# Reshaping a minibinder against a bacterial cytidylyltransferase

The starting design was a 69-residue minibinder against 2-C-methyl-D-erythritol 4-phosphate cytidylyltransferase from Gammaproteobacteria, represented here by what may be a single domain.

Target sequence: MINGRQGGILAMPVKDTMKRAVSGEQSIAHTVERNELWHALTPQMFPLELLNDCMTRAIDEGVALTDEASALEHCGFHPLLVAGRSDNIKVTRPEDLALATFYLTQPFLPTNK

Starting binder sequence: QFEYDDKGLWLIDFDEIKGKEYSLIVESEDNIFTVPSMYVDDFDEEIEKEILSKAQELIEGLGLKLEIV

A model of the two together, with the target as the first chain:
């Protein structure tokens, strides 16, 4: 059913507690369940023709996309999540894990775009 | 709906590697991807190694194969 021919992304399972804020405020609305949540990492890869078709369809339908994967999602495809080993290769001790987490939260995260 | 042959072009996008974005267009044939090294043509060996390493990790995680030429 699902295979790698629809493309995929490197990703990391969410391990932190996630909170959704009250709209327009810096106060907690509720905790978001983290089961089955993943941080999207790069690279991301997709068949070029499939990606172009999905992007075109999403634009024609007026959908705001956050990344290439979301275009495929809009069109009913399910790109694979691949656990990112290269981001965790150097984590062999607790302090290394904290350092990896620190780098993942640097201002280079997609939210600056 | 969308057909995928064993031949075709793929886009591989990297958001940031040392502050820069990279995109590769690679050719697939018979489940083997060919990545031309000249896409990382600024000759920064550290960046090229990281790009190829992460590309290999993703491609293998998808159940596909990588060949570097």
């Amino acid at each position: 059913m699902i295979n790698g021919r629809q493309g995929g992304i490197l990703a990391m399972p969410v391990k932190d507690t996630m909170k959704r804020a009250v709209s327009g405020e810096q106060s907690i609305a509720h905790t978001v369940e983290r089961n089955e949540l993943w941080h999207a990492l790069t690279p991301q890869m997709f068949p070029l023709e499939l990606l172009n078709d999905c992007m075109t369809r999403a634009i024609d339908e007026g959908v705001a996309l956050t990344d290439e994967a979301s275009a495929l999602e809009h069109c009913g495809f399910h790109p694979l999540l691949v656990a990112g080993r290269s981001d965790n290769i150097k984590v062999t001790r607790p302090e290394d894990l904290a350092l990896a987490t620190f780098y993942l939260t640097q201002p280079f995260l997609p939210t600056n775009k | 709906q969308f057909e995928y042959d064993d031949k075709g072009l793929w886009l591989i996008d990297f958001d940031e590697i040392k502050g820069k974005e990279y995109s590769l267009i690679v050719e697939s044939e018979d489940n083997i991807f060919t990545v031309p090294s000249m896409y990382v043509d600024d000759f920064d060996e550290e960046i090229e190694k990281e790009i190829l390493s992460k590309a290999q990790e993703l491609i293998e995680g998808l159940g596909l194969k990588l060949e570097i030429v």

All structures and mutational effects here came from computation, not experiment.

The binder's first strand lay against the target, with Leu9, Leu11 and Asp13 forming backbone hydrogen bonds to target Leu48, Phe46 and Gln44. Its second helix covered an adjoining, largely nonpolar patch around target Met45, and its loops reached target Arg5. Each mutant was compared with the reference, the best binder so far, which at first was the starting design.

## 1. Positions 10 and 31

Let's talk about tryptophan 10 to asparagine with asparagine 31 to proline. The pair was predicted to hurt binding severely, and no reliable pose emerged. Trp10, in the first strand, had covered target Arg5, Gly7, Met45, Phe46 and Pro47, while loop residue Asn31 had hydrogen-bonded to Arg5. A small amide probably could not replace the broad ring, and proline offers no hydrogen-bond donor.

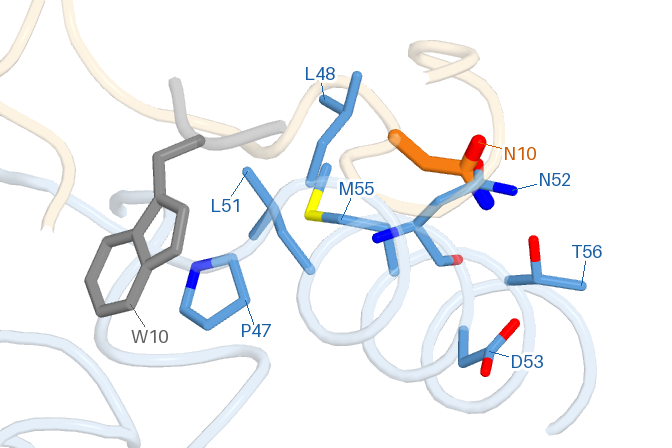
Tryptophan 10 to asparagine on the reference pose near target Pro47 and Leu48, with the old side chain gray, the new one orange and target residues blue. Dashes in these pictures mark polar contacts in a single prediction; the text follows the consensus of the predictions, so the two can differ.

## 2. Positions 4, 55 and 57

All told, the mutant combining tyrosine 4 to leucine, alanine 55 to glutamate and glutamate 57 to tryptophan was predicted to bind far more weakly. Loop residue Tyr4 had rested on target Arg5 and Pro47. In the second helix, Ala55 had grazed target Pro43, and Glu57 had hydrogen-bonded to target Arg85 and Ser86. The bulkier helix residues may have crowded the interface, but the mutant's placement was too uncertain to tell.

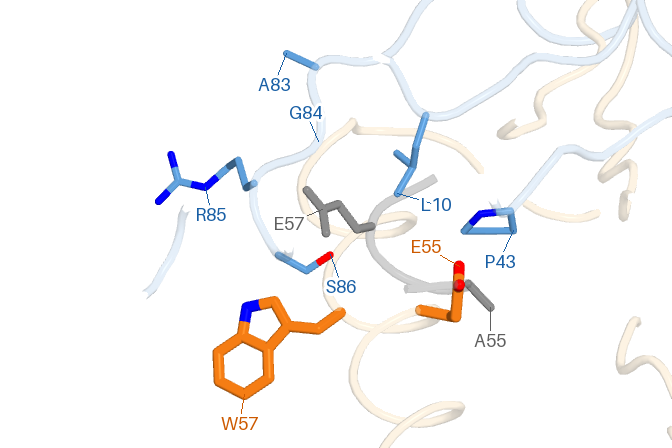
Glutamate 57 to tryptophan and alanine 55 to glutamate on the reference pose, with target Pro43, Arg85 and Ser86.

## 3. Positions 9 and 57

Leucine 9 to isoleucine with glutamate 57 to asparagine, versus the reference: a tie in predicted binding. Ile9 preserved the strand's pairing and packing with target Leu48. In a shifted pose, the shorter Asn57 still reached target Leu10 and the Arg85 backbone but lost Gly84 and Ser86, suggesting that those contacts were dispensable.

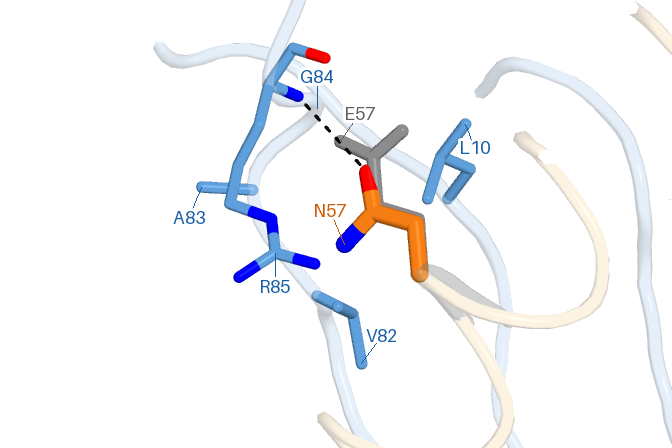
Glutamate 57 to asparagine in the new pose, near target Leu10 and Arg85.

## 4. Positions 2, 6 and 62

The mutant with phenylalanine 2 to methionine, aspartate 6 to leucine and leucine 62 to methionine probably bound much worse, as the prediction found no dependable pose. It gave up a loop ring that lay on target Leu50 and Phe77, and Asp6's salt bridge to target Arg5. It also put a more flexible side chain where the helix met target Gly7, Met45 and Leu80. Any of these could have contributed.

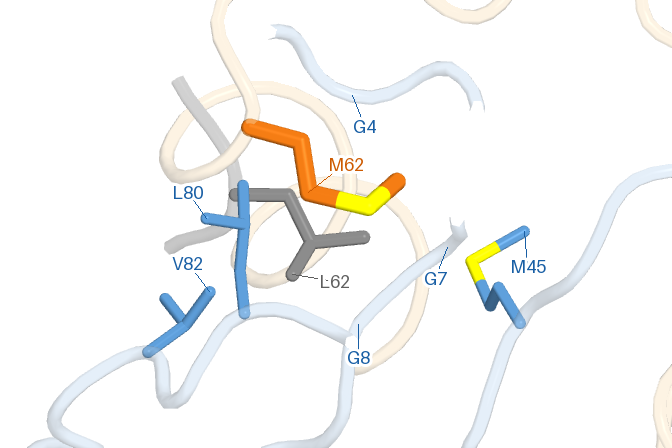
Leucine 62 to methionine near target Gly7, Met45 and Leu80.

## 5. Positions 57 and 62

With glutamate 57 to isoleucine and leucine 62 to aspartate, predicted affinity fell sharply, and the binder could not be placed reliably. Isoleucine could not make Glu57's side-chain hydrogen bonds. Aspartate put a charge where Leu62 had met target Met45 and Leu80, which was plausibly costly because burying a carboxylate strips away its water.

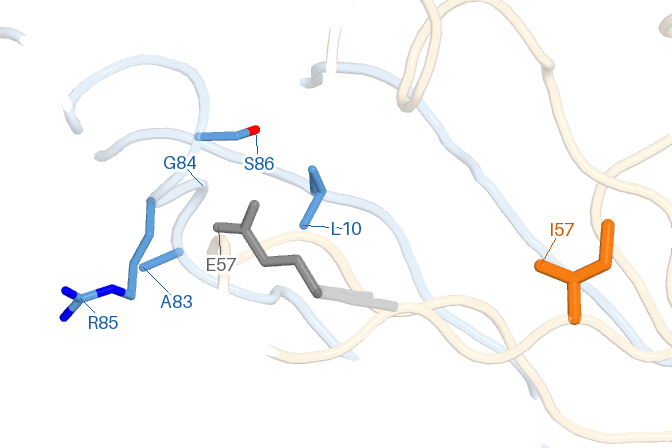
Glutamate 57 to isoleucine on the reference pose, near target Leu10, Arg85 and Ser86.

## 6. Positions 33 and 58

Consider phenylalanine 33 to histidine with leucine 58 to isoleucine, which left predicted binding about the same. His33, in the third strand, only brushed target Met45, where phenylalanine had packed. The pose shifted and Trp10 lost target Gly7. Helix residue Ile58 lost target Gly8 and Val82 but held Ile9, Leu10 and Pro43 through Met45, apparently enough of the patch.

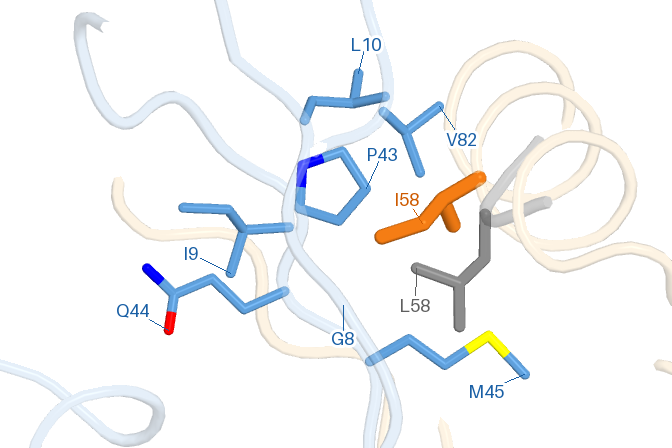
Leucine 58 to isoleucine among target Ile9, Leu10, Pro43 and Met45.

## 7. Positions 6, 11 and 14

Overall, the mutant with aspartate 6 to phenylalanine, leucine 11 to phenylalanine and phenylalanine 14 to aspartate was predicted to bind far more weakly, without a trustworthy pose. It removed the salt bridge to target Arg5, enlarged the strand residue paired with target Phe46, and replaced a ring on target Pro43 with a charge. Their effects could not be separated.

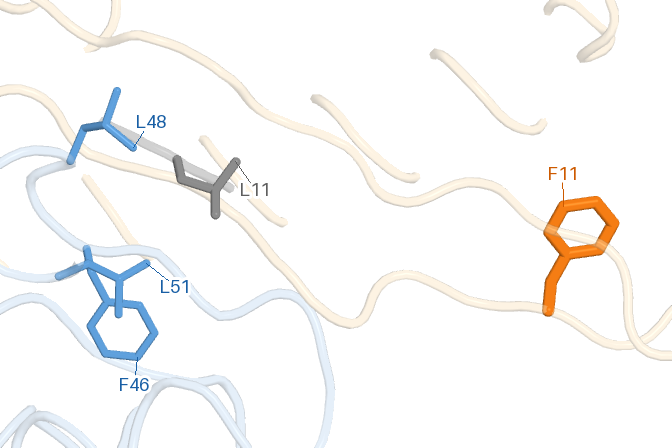
Leucine 11 to phenylalanine on the reference pose, beside target Phe46, Leu48 and Leu51.

## 8. Positions 5 and 13

Aspartate 5 to arginine with aspartate 13 to valine, versus the reference: advantage to the mutant in predicted binding. Asp13 had sat close to the like-charged target Glu68. Val13 kept the backbone bond to target Gln44 and packed against both Gln44 and Glu68, although Ile12 lost target Pro43. Loop position 5 went from grazing the target to no lasting contact. Relief of repulsion, together with valine's preference for strands, was a plausible explanation, but neither mutation was tested alone. This mutant became the reference.

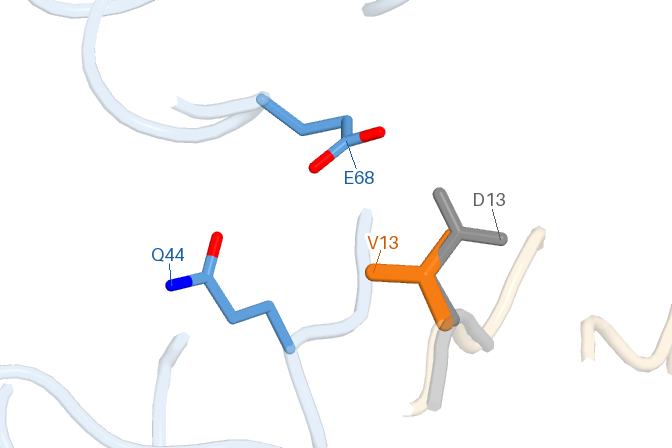
Aspartate 13 to valine in the new pose, beside target Gln44 and Glu68.

## 9. Positions 4 and 55

The mutant with tyrosine 4 to glycine and alanine 55 to histidine probably bound much worse, according to the prediction. Glycine abandoned the packing on target Arg5, while His55 still only skimmed target Pro43. The binder shifted, gaining some contacts but losing Val13's packing on target Gln44 and bringing Glu21 near target Glu68, a likely repulsion.

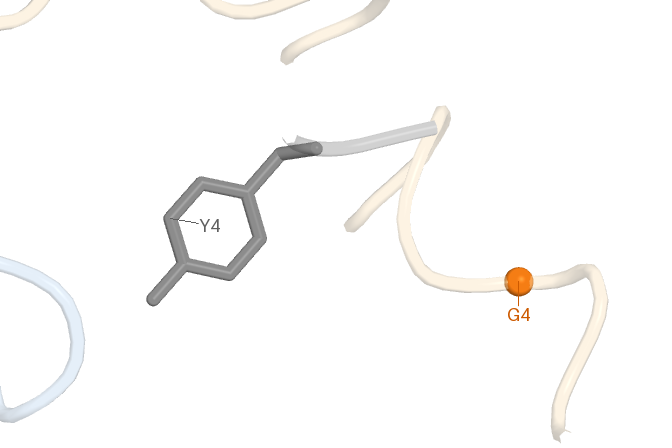
Tyrosine 4 to glycine in the new pose, with no target residue close enough to draw.

## 10. Positions 21 and 57

With glutamate 21 to proline and glutamate 57 to leucine, predicted affinity stayed roughly where it was, despite a shift that separated Leu11 from target Leu51. Loop residue Pro21 merely brushed target Thr111. In this reference, Glu57 only packed on target Leu10, a role that leucine also filled.

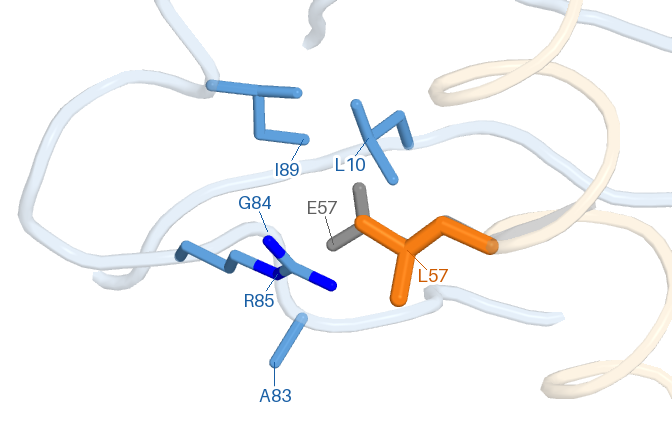
Glutamate 57 to leucine in the new pose, near target Leu10 and Arg85.

## 11. Positions 6, 9 and 29

Take aspartate 6 to lysine, leucine 9 to arginine and glutamate 29 to aspartate, which together hardly changed predicted binding. Arg9 kept the backbone bond and packing with target Leu48, probably using its long aliphatic stem. Asp6 had only grazed target Arg5 in this reference, and neither Lys6 nor second-strand Asp29 made lasting contact. As the pose moved, Tyr4 left that arginine and Asp30 formed a salt bridge with it, perhaps compensating.

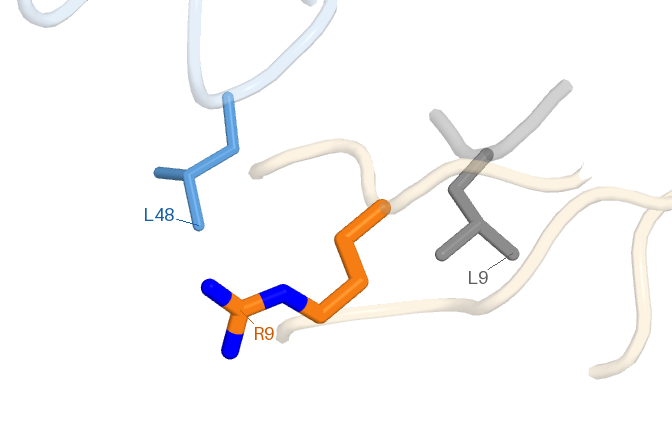
Leucine 9 to arginine beside target Leu48.

## 12. Positions 13 and 15

All told, valine 13 to proline with aspartate 15 to proline gave a mutant predicted to bind far more weakly. The prolines still touched target Glu68 and Thr42, but the backbone bonds to Gln44 and Thr42 vanished and the pose shifted. Proline lacks an amide hydrogen and restricts the backbone, which probably disrupted this end of the strand and the following loop.

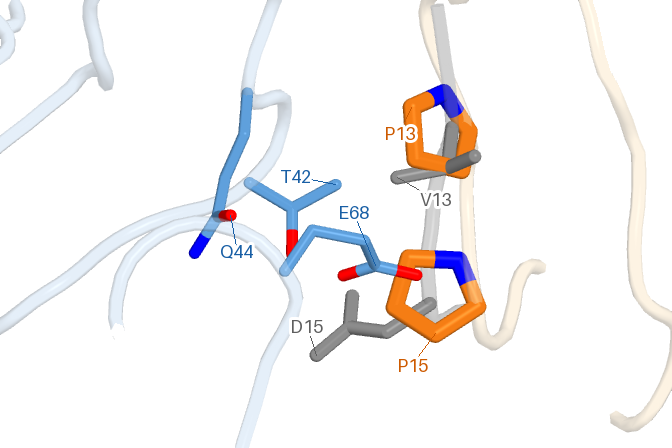
Valine 13 and aspartate 15 to proline in the new pose, with target Thr42, Gln44 and Glu68.

## 13. Positions 12 and 16

Isoleucine 12 to threonine with glutamate 16 to isoleucine, versus the reference: a large predicted advantage to the reference, with no credible pose for the mutant. Strand residue Ile12 had packed on target Met45, whereas loop residue Glu16 had scarcely reached target Thr42. A smaller, polar side chain against methionine was the likelier, though unproven, cause.

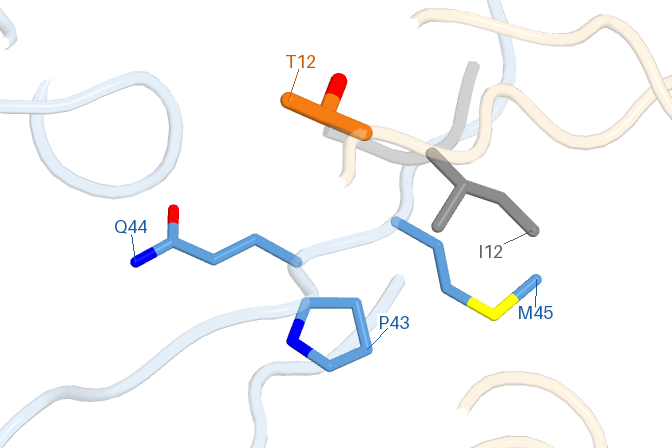
Isoleucine 12 to threonine on the reference pose, near target Pro43, Gln44 and Met45.

## 14. Positions 15 and 21

The mutant with aspartate 15 to phenylalanine and glutamate 21 to leucine was predicted to bind much worse. Phe15 lost the backbone bond to target Thr42 and settled on Pro43, while Leu21 only grazed target Arg93. Trp10 replaced Leu9 as the partner of target Leu48, suggesting that the strand had slipped out of register.

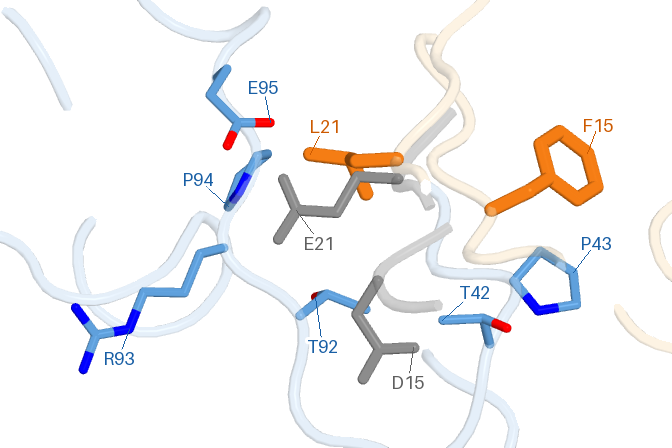
Aspartate 15 to phenylalanine and glutamate 21 to leucine in the new pose, near target Thr42, Pro43 and Arg93.

## 15. Positions 59, 62 and 64

With isoleucine 59 to alanine, leucine 62 to isoleucine and leucine 64 to phenylalanine, predicted affinity rose. In the helix, Ala59 largely withdrew from target Met45, and Ile62 kept Met45 and Leu80 but lost Gly8 and Val82. Loop residue Phe64 made a faint new contact with target Gly4. These contacts did not explain the gain. The mutant became the reference, carrying all five accepted mutations.

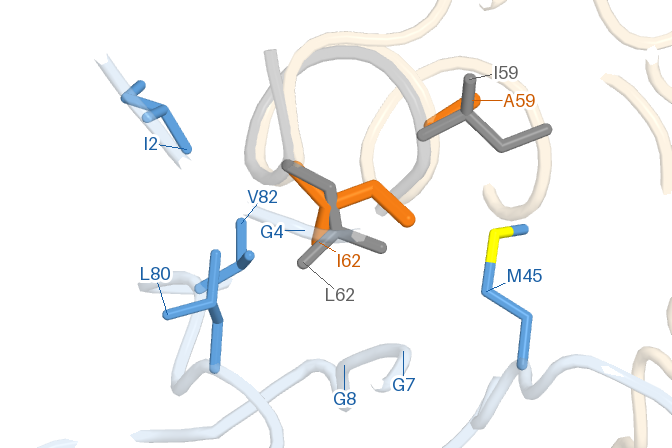
Leucine 62 to isoleucine and isoleucine 59 to alanine in the new pose, near target Met45, Leu80 and Val82.

## 16. Positions 9, 15 and 54

Let's turn to leucine 9 to arginine, aspartate 15 to alanine and lysine 54 to arginine. Together they were predicted to hurt binding badly. Helix residue Arg54 kept target Pro43 but exchanged Ile89 for Leu10. The strand apparently slipped again: Arg9 lost contact, Trp10 took over the pairing with target Leu48, and Ala15 moved from target Thr42 to Pro43.

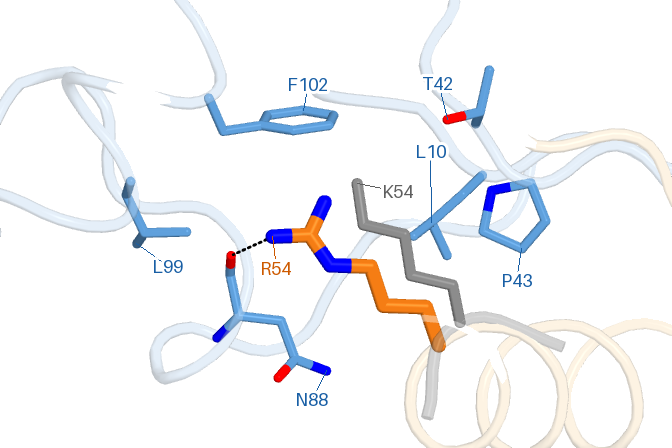
Lysine 54 to arginine in the new pose, near target Leu10, Thr42 and Pro43.

## 17. Positions 4 and 11

On balance, the mutant with tyrosine 4 to aspartate and leucine 11 to alanine was predicted to bind more weakly. Asp4 made no lasting contact with target Arg5, despite its opposite charge. Ala11 kept the backbone bond to target Phe46 but no longer reached Leu51 or Tyr103. The pose shifted and Phe2 left target Leu50 and Phe77, so lost packing was the likely cause.

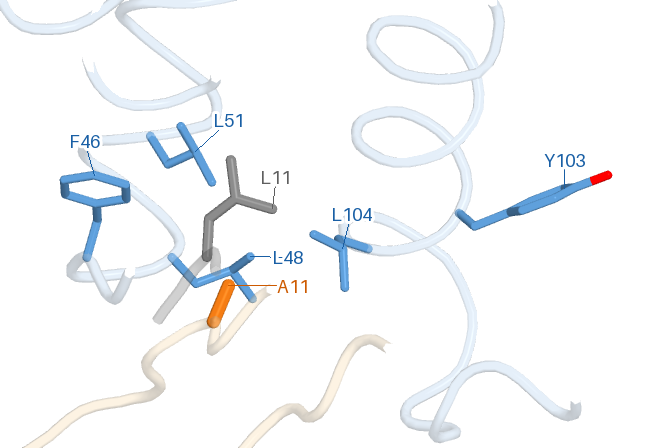
Leucine 11 to alanine near target Phe46, Leu51 and Tyr103.

## 18. Positions 9 and 15

Leucine 9 to arginine with aspartate 15 to alanine, versus the reference: a predicted tie. Arg9 lost target Phe108 but held Leu48, and Ala15 kept the backbone bond and packing with target Thr42. Mutant 16 differed only by lysine 54 to arginine, which implicated that mutation in this background, perhaps because the broader guanidinium group fitted poorly.

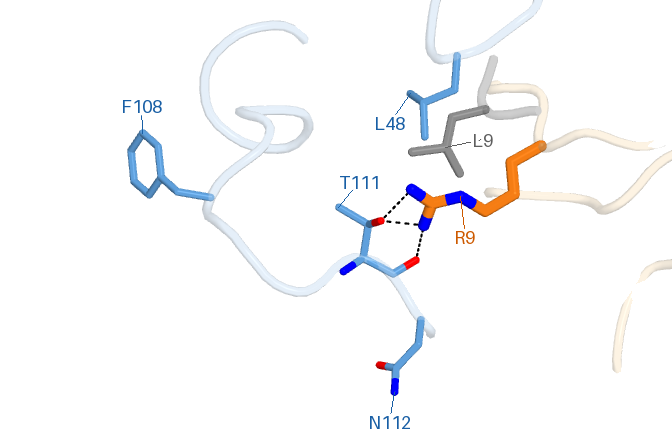
Leucine 9 to arginine near target Leu48 and Phe108.

## 19. Positions 23, 33 and 55

The mutant with serine 23 to leucine, phenylalanine 33 to arginine and alanine 55 to valine was predicted to bind much worse. Position 23, in the second strand, stayed clear of the target, and Val55 only skimmed target Pro43. Arg33 lost the contact with target Met45, a nonpolar partner poorly suited to its charge. Tyr4 and Val13 also lost packing on target Arg5 and Gln44, so the damage probably spread beyond one site.

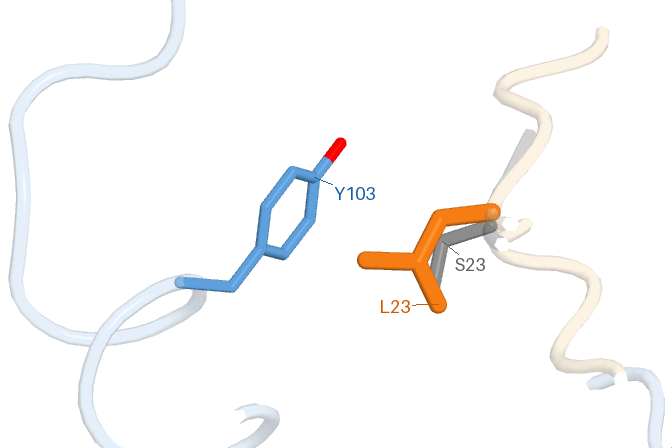
Serine 23 to leucine in the new pose, near target Tyr103.

## What the predictions favored

The best design was mutant 15, which combined aspartate 5 to arginine, aspartate 13 to valine, isoleucine 59 to alanine, leucine 62 to isoleucine and leucine 64 to phenylalanine. It had a confidently modelled interface and far better predicted binding than the start.

Final binder sequence: QFEYRDKGLWLIVFDEIKGKEYSLIVESEDNIFTVPSMYVDDFDEEIEKEILSKAQELAEGIGFKLEIV

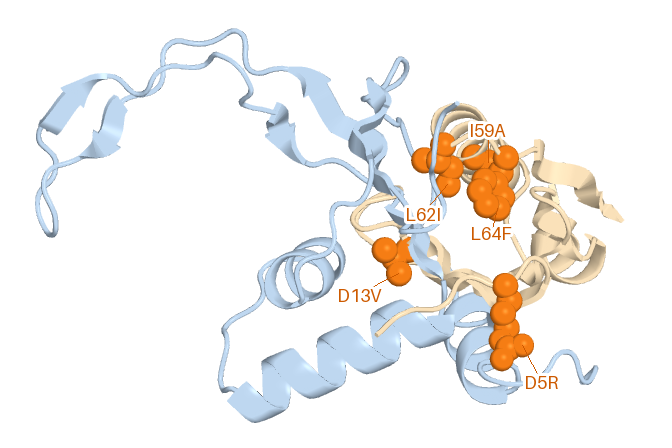
The final complex, with the target pale blue, the binder pale orange and side chains that differ from the start as orange spheres.

The predictions favored a strand held in register, with binder positions 9, 11, 13 and 15 making backbone bonds to target Leu48, Phe46, Gln44 and Thr42. Position 9 accepted leucine, isoleucine or arginine, and position 15 aspartate or alanine. The best design had Leu11 reaching target Leu51 and Tyr103, and uncharged Val13 beside target Glu68.

They also favored nonpolar cover over target Pro43 and Met45, supplied by Trp10, Ile12, Phe14, Phe33 and leucine or isoleucine at 58 and 62. Aromatic Phe2 and Tyr4 extended the interface to target Phe77 and Arg5, while position 57 tolerated glutamate, asparagine or leucine.

The changes to avoid, mostly inferred from combined mutations, were prolines at 13 and 15, phenylalanine at 15, small polar residues at 10 and 12, charges facing target Met45, arginine at 54 and anything larger than alanine at 55.